A nanobody against a Klebsiella pneumoniae glycosyltransferase

The starting design was a 112-residue nanobody that sat with all three of its binding loops against a glycosyltransferase family 32 protein from Klebsiella pneumoniae. All structures and binding effects described here were computed, and none was tested by experiment.

Target sequence: MIPKIIHCIWLGGRELPALERKCIESWSIYNPDYKVIIWDEKNLVINDPEYNSAYEKKQWAYCADLARMKILYEYGGFYLDTDMEAIASFDNLLSYSFFAGKEDDEMINGAILGAEKDMNLYFLFMKK

Starting nanobody, numbered sequentially along the chain: EVQLVESGGGLVQAGGSLRLSCVASGIDLDRFNMAWYRQPPGNERDWVATIANDITFYADSVKGRFTVSRDNAKNTLYLQMNSLEPEDTATYYCWDSLYSIWGQGTLVTVSS

Computed backbone of the complex, before any changes:
Amino acid sequence: MIPKIIHCIWLGGRELPALERKCIESWSIYNPDYKVIIWDEKNLVINDPEYNSAYEKKQWAYCADLARMKILYEYGGFYLDTDMEAIASFDNLLSYSFFAGKEDDEMINGAILGAEKDMNLYFLFMKK
Amino acid sequence: EVQLVESGGGLVQAGGSLRLSCVASGIDLDRFNMAWYRQPPGNERDWVATIANDITFYADSVKGRFTVSRDNAKNTLYLQMNSLEPEDTATYYCWDSLYSIWGQGTLVTVSS
């Protein structure tokens, strides 16, 4: 089962803006028994030259794409971009081993992912 | 109203121990990241430790000496500080990651 953990990544050192704060609040409102982890430079340790290069160039979206794979591998749970608002509980998704949002039949939306821990998610990069 | 109130600071000899407490009201401590920061005299506020879910993270300068924990029944965050050094002298603050709310701080003085 997918663990009741919601991950997001916020890099760059600024406080969460009001819109992102409201989105994150919505996750807790609709999923009151889930834990939320907001990853930043303090609690995110990535020993990967590609990640380090992206971080030095302030490519925050690319950093998030790389880091979310490692986070979901290590802990499992759901990953959400900070601009995603929840409108319902994720409880119906817990029985999957993996879940991804879709924009159409041939594309995977990386803005929401769910996985059991220890899953290899490299196929997400192959569809980009 | 969201409030964070720290306590447990004081004067301690080098090598000693203290436990800091942070009591929260208006938020539930176990849903989002909670952290300890410290501000040494005349310096900027530095990150010390974070607890998120049951996962803990520590600054290199405090690893192995400090332990962050929480008691959900009391809605209280703790920082256990062991093997204290004069360099640990600072005002210690707890912090909520979602609202960026700070407590008033509690002063820890470590004498040599």
């Amino acid at each position: 089962m997918i663990p009741k953990i919601i991950h997001c990544i916020w890099l760059g050192g600024r406080e969460l803006p009001a819109l992102e704060r409201k989105c994150i609040e919505s996750w807790s409102i609709y999923n009151p028994d889930y834990k939320v982890i907001i990853w930043d430079e303090k609690n995110l340790v990535i020993n990967d030259p590609e990640y380090n290069s992206a971080y030095e160039k302030k490519q925050w979206a690319y950093c998030a794409d790389l880091a979310r794979m490692k986070i979901l591998y290590e802990y499992g749970g759901f990953y959400l971009d900070t601009d995603m608002e929840a409108i319902a509980s994720f409880d119906n998704l817990l029985s999957y081993s993996f879940f991804a949002g879709k924009e159409d039949d041939e594309m995977i939306n990386g803005a929401i992912l769910g996985a059991e821990k220890d899953m290899n998610l490299y196929f997400l990069f192959m569809k980009k | 109203e969201v409030q964070l109130v720290e306590s447990g600071g004081g004067l301690v000899q080098a090598g000693g121990s203290l436990r800091l407490s942070c009591v929260a009201s208006g938020i539930d401590l176990d849903r989002f990241n909670m952290a300890w920061y410290r501000q040494p005299p005349g310096n900027e506020r530095d990150w010390v430790a974070t607890i998120a879910n049951d996962i803990t993270f520590y600054a290199d300068s405090v690893k192995g000496r400090f332990t962050v924990s929480r008691d959900n029944a009391k809605n209280t965050l703790y920082l256990q500080m062991n093997s204290l050094e004069p360099e640990d002298t600072a005002t210690y603050y707890c912090w909520d990651s979602l609202y960026s709310i700070w407590g008033q701080g509690t002063l820890v003085t470590v004498s040599s």

In CDR1, D30 formed a salt bridge with target K35, R31 and N33 hydrogen-bonded to the target's backbone, and F32 lay between a helix and a strand. In CDR2, A52, N53, I55 and F57 covered a patch that included target I37, W39 and Y75, while framework W47 rested against target K42. In CDR3, L98 and Y99 met the helix bearing target R21, I24 and E25, and S100 touched target E15. This design served as the first lead.

The first mutant carried F57→W/L98→H. Binder F57 had rested against target W39 and N43, and L98 against target R21 and I24. The pair was predicted to weaken binding and was set aside. No reliable complex emerged; a bulkier ring at 57 or a more polar side chain at 98 could have been responsible.

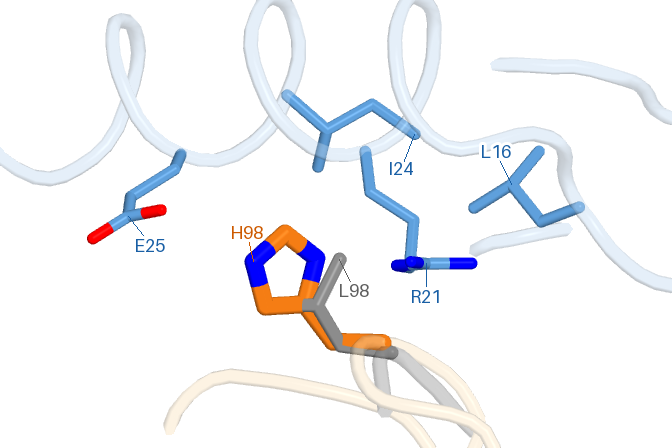
L98→H near target L16, R21, I24 and E25, with the old side chain gray, the new one orange and target residues blue, as in all close-ups. Each close-up shows one of several predicted models, with close polar atoms joined by dashes; the text counts only contacts that most of the models share.

L98→E changed only the leucine, which lay against target R21 and I24 and hydrogen-bonded to that arginine through its backbone. With this mutation applied, predicted binding fell steeply, and the current lead stood. The mutant could not be placed with confidence. Although glutamate might seem a natural partner for arginine, this site probably needed a nonpolar group against the isoleucine and the arginine's hydrocarbon stem.

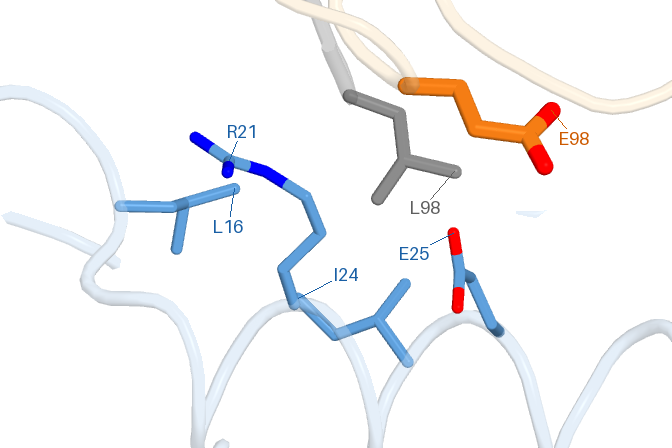
L98→E laid onto the lead's pose, beside target L16, R21, I24 and E25.

N53→E/F57→G altered CDR2, where N53 had touched target K35 and I37, and F57 target W39 and N43. The combination was computed to reduce affinity and was dropped. Its binding geometry was uncertain. Glycine removed an entire aromatic surface, a loss that any attraction between the glutamate and target K35 may have been unable to repay.

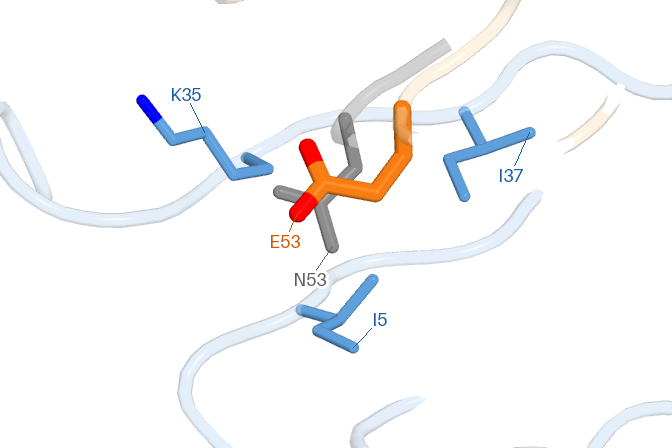
N53→E with target I5, K35 and I37.

F57→N/S100→D replaced the ring beside target W39 and N43 and the serine beside target E15. Modeling suggested that this severely hindered recognition, so neither mutation was kept. No dependable arrangement was found, leaving two plausible causes: lost aromatic contact, and a new negative charge near a glutamate.

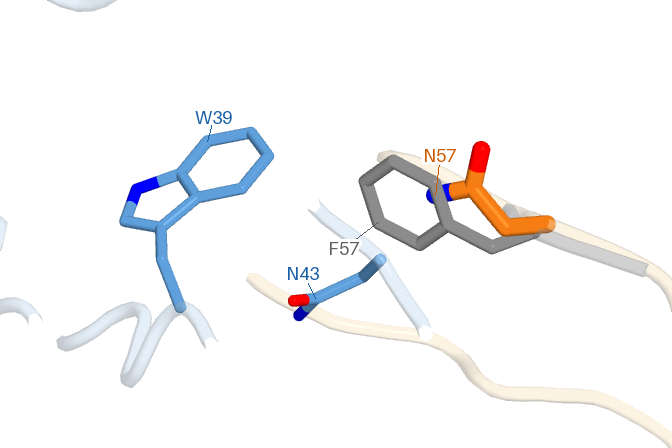
F57→N superimposed on the lead's pose, with target W39 and N43.

R31→K/I55→L made two conservative exchanges. Binder R31 had hydrogen-bonded to target S28 and the backbones of P32 and V36, while I55 had touched target Y75. The mutant was predicted to bind better and became the current lead. K31 kept both bonds to the target backbone but lost the one to S28, and L55 reached target W39 as well as Y75. Leucine's different branching may have suited these aromatic residues, though this mutant alone could not apportion the credit.

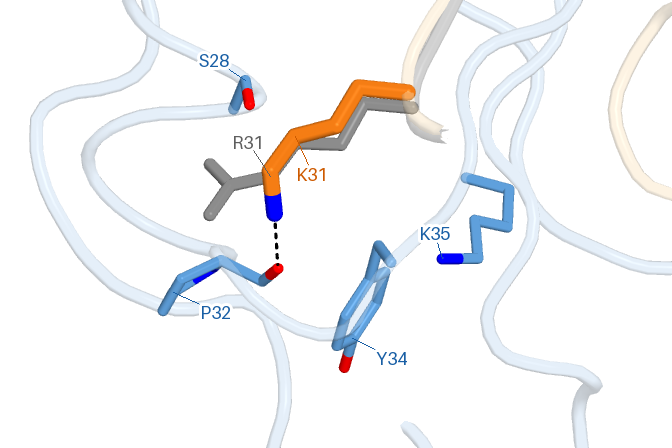
R31→K among target S28, P32, Y34 and K35.

T50→D/L55→G changed a threonine with no persistent target contact and the new leucine against target W39 and Y75. The pair greatly weakened predicted binding and was discarded. The model offered no trustworthy placement. Glycine presumably gave up the hydrophobic contact and loosened the loop, and the aspartate may have added a poorly accommodated charge.

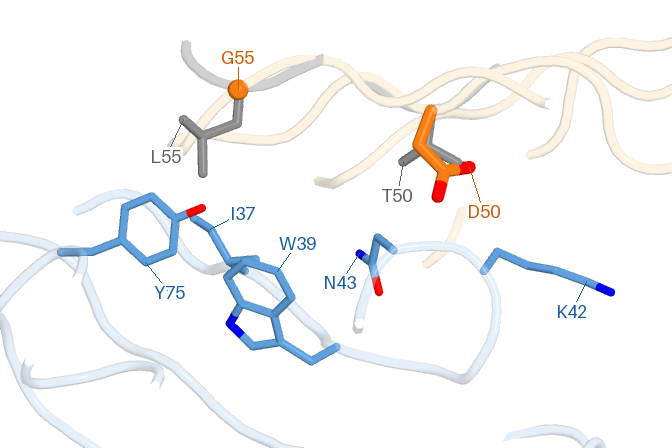
L55→G and T50→D laid onto the lead's pose, near target I37, W39, K42, N43 and Y75.

K31→A/N33→L involved two CDR1 residues that hydrogen-bonded to the target backbone, the lysine at P32 and V36 and the asparagine at I38. When both were replaced, expected binding dropped sharply, and the current lead was retained. The new contacts could not be established, but neither alanine nor leucine has a side chain able to form hydrogen bonds, which probably mattered here.

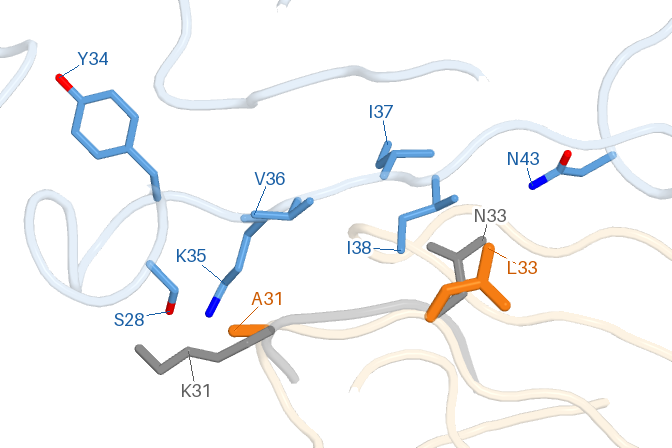
N33→L and K31→A overlaid on the lead's pose, with target S28, Y34 through I38, and N43.

N33→I/Y99→D exchanged the asparagine bonded to target I38 and the tyrosine that lay along target R21 and hydrogen-bonded to E25. This was modeled as a strongly affinity-reducing change and was not carried forward. No clear binding mode appeared. Isoleucine could not supply the amide's hydrogen bond, and aspartate would face the like charge of target E25; either might explain the loss.

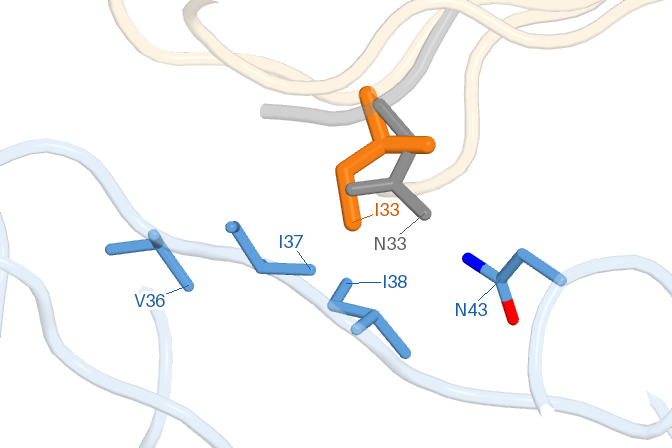
N33→I laid onto the lead's pose, beside target V36, I37, I38 and N43.

L55→Y/L98→N replaced two leucines, the first against target W39 and Y75 and the second against target R21 and I24. The model indicated much poorer recognition, and both leucines stayed. The mutant's position was unresolved. Asparagine at 98 fitted the pattern of polar residues faring badly there, although crowding by the tyrosine could also have contributed.

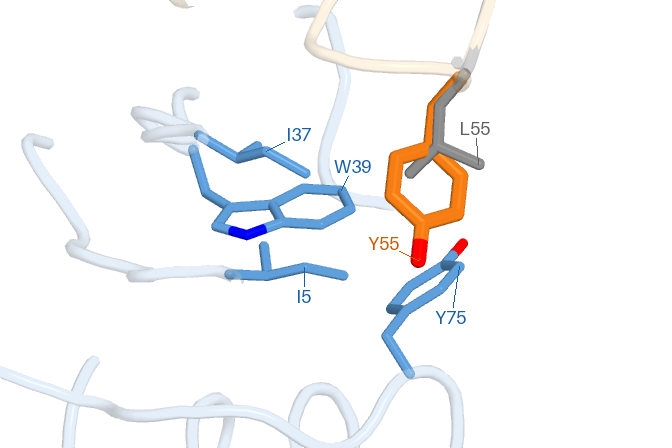
L55→Y superimposed on the lead's pose, near target I5, I37, W39 and Y75.

S100→D was then made alone, at the serine touching target E15. The nanobody was predicted to bind far worse, and the serine was kept. Without a credible complex, repulsion from target E15 remained an inference. The result did show that this mutation could cause a large predicted loss without the F57→N that had accompanied it earlier.

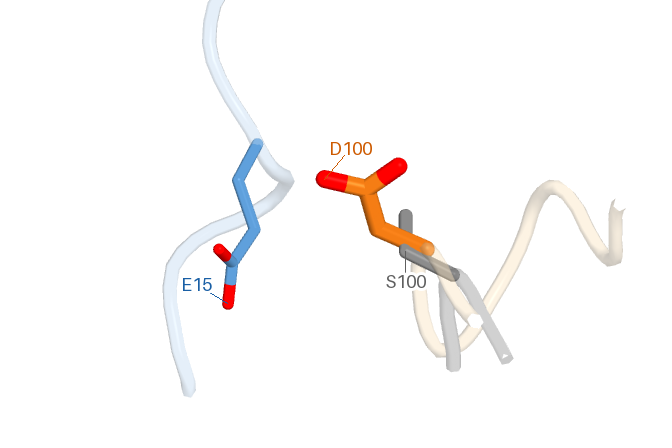
S100→D beside target E15.

F57→H/Y99→K changed two aromatic residues, one adjoining target W39 and N43 and the other target R21 and E25. Together the mutations weakened computed binding severely and were rejected. The model did not settle on an orientation. Lysine could in principle pair with target E25, but that may not have offset the nonpolar surface given up at the two sites.

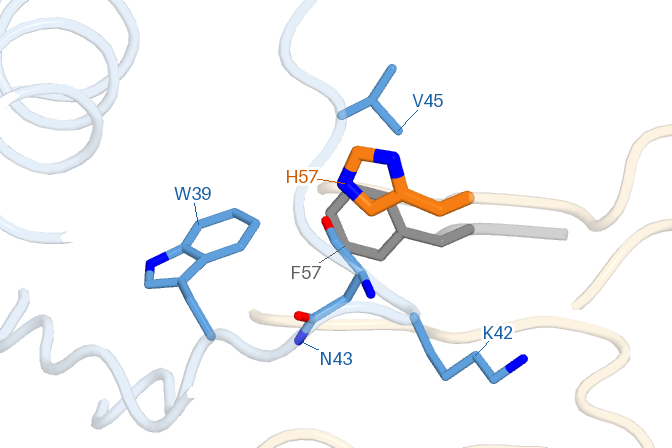
F57→H with target W39, K42, N43 and V45.

Y99→F/S100→N removed the hydroxyl from the tyrosine that contacted target R21 and bonded to E25, and enlarged the serine beside target E15. With these mutations, predicted binding went far down, leaving the current lead in place. F99 still touched target E25 but lost the hydrogen bond and the R21 contact. N100 gained a hydrogen bond to target E15, while binder R70 came near the like-charged target K35. The new bond apparently could not compensate for the tyrosine's lost interactions and the possible repulsion.

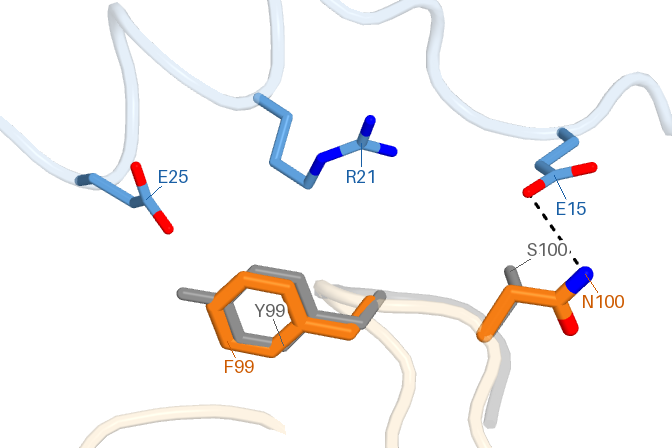
Y99→F and S100→N with target E15, R21 and E25.

F32→Y/S97→H altered the phenylalanine lying against target I24, S28 and V36, and a serine that only grazed target L16 and I38. The change was predicted to enhance affinity, and this mutant became the current lead. Y32 kept contact with target I24 and V36 and hydrogen-bonded to S28, while H97 rested against target I38 and hydrogen-bonded to D40. Each combined a ring contact with a polar bond, so either or both could have produced the gain.

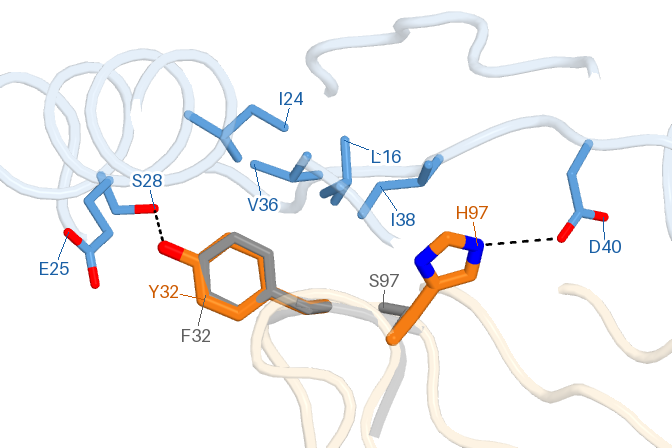
F32→Y and S97→H among target L16, I24, E25, S28, V36, I38 and D40.

K31→R restored the original arginine where lysine had bonded to the backbones of target P32 and V36. The model suggested essentially no effect on recognition, and the current lead kept its lysine. Arginine made the same bonds and also touched target S28. The two basic residues seemed interchangeable, hinting that I55→L had driven the earlier gain, although the surrounding sequence had since changed.

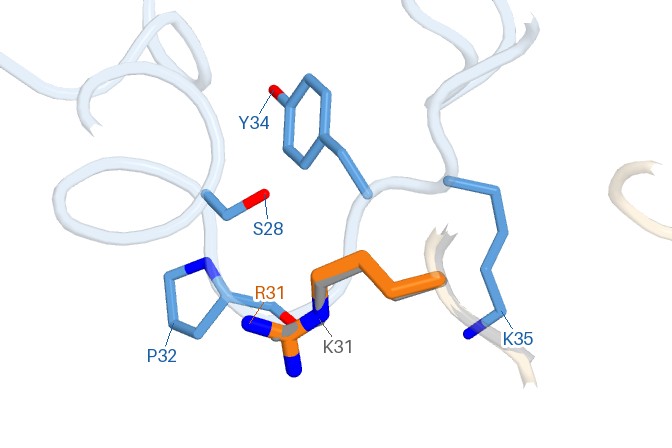
K31→R near target S28, P32, Y34 and K35.

L55→K/L98→V placed a charge at the leucine contacting target W39 and Y75 and shortened the one contacting target R21 and I24. The mutant was expected to bind much worse and was abandoned. Its interface could not be modeled reliably. Lysine may have suited the aromatic patch poorly, and valine, though nonpolar, may have lacked leucine's reach.

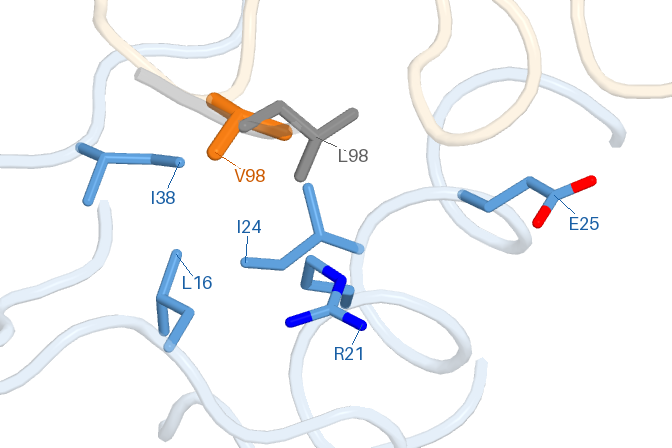
L98→V with target L16, R21, I24, E25 and I38.

Y32→W enlarged the ring that lay against target I24 and V36 and bonded to S28. This single mutation improved predicted binding and entered the current lead. Yet W32 made only glancing contact with target S28 and V36. Nearby, binder D30 recovered a backbone hydrogen bond to target K35 seen in the starting design, and binder K31 approached that same positively charged residue. A small loop adjustment may have helped, but the contacts did not clearly explain the gain.

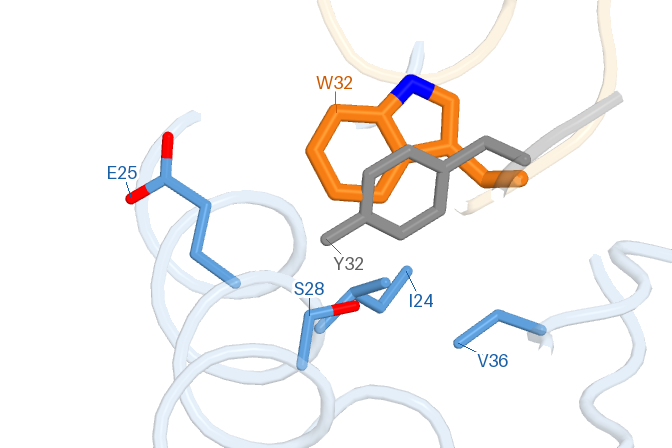
Y32→W beside target I24, E25, S28 and V36.

W32→F/Y99→K replaced the tryptophan skimming target S28 and V36 and the tyrosine engaging target R21 and E25. With both applied, modeled binding went down, and neither was adopted. F32 lay against target I24, S28 and V36, and K99 formed a salt bridge with target E25 but did not touch R21. Binder L98 gained contact with target E25, and S100 a hydrogen bond to target E15. Binder D30 lost its backbone bond to target K35, and binder K31 no longer lay close to that charge. Losing either large ring may have outweighed these seemingly attractive new contacts.

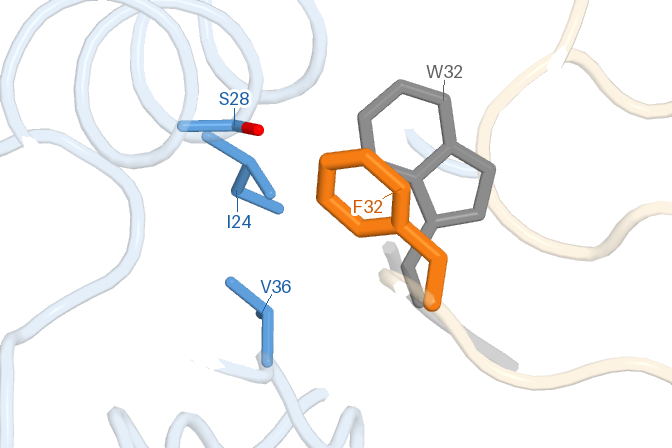
W32→F with target I24, S28 and V36.

The best design overall was therefore the one produced by Y32→W. It differed from the start by R31→K/F32→W/I55→L/S97→H and was predicted to bind far better, with a confidently modeled interface. In that complex, L55 also touched target I37, while H97 remained against target I38 without its earlier hydrogen bond to D40.

Final nanobody: EVQLVESGGGLVQAGGSLRLSCVASGIDLDKWNMAWYRQPPGNERDWVATIANDLTFYADSVKGRFTVSRDNAKNTLYLQMNSLEPEDTATYYCWDHLYSIWGQGTLVTVSS

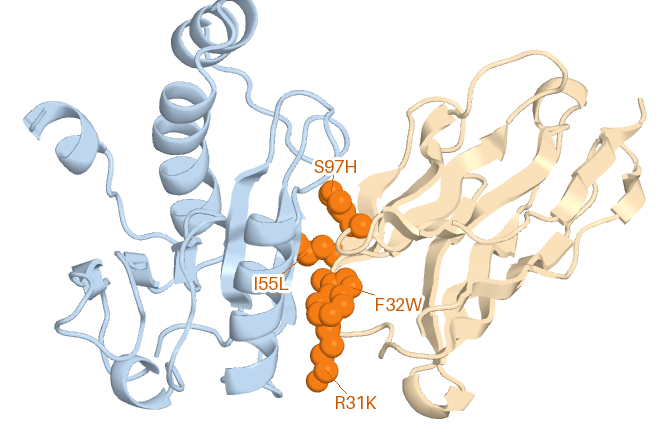
The whole final complex, with the target pale blue, the binder pale orange and the side chains that differ from the start as orange spheres.

Taken together, the predictions favored a binder that combined hydrogen bonds to the target's exposed backbone with nonpolar contacts on either side. In CDR1, that meant D30 opposite target K35, lysine or arginine at 31, asparagine at 33 and an aromatic residue at 32, where tryptophan surpassed tyrosine. In CDR2, leucine at 55 and phenylalanine at 57 were preferred around target W39. In CDR3, the predictions favored leucine at 98 against target R21 and I24, tyrosine at 99 with both ring and hydroxyl, and a small neutral serine at 100. Histidine at 97 belonged to a favorable pair but was never assessed alone.

The clearest things to avoid were acidic residues at binder positions 98 and 100, each sufficient for a large predicted loss. Paired mutations argued more tentatively against nonpolar residues at 33, glycine, lysine or tyrosine at 55, and replacement of F57 or Y99. An added hydrogen bond or salt bridge did not ensure better predicted binding when established contacts were given up alongside it.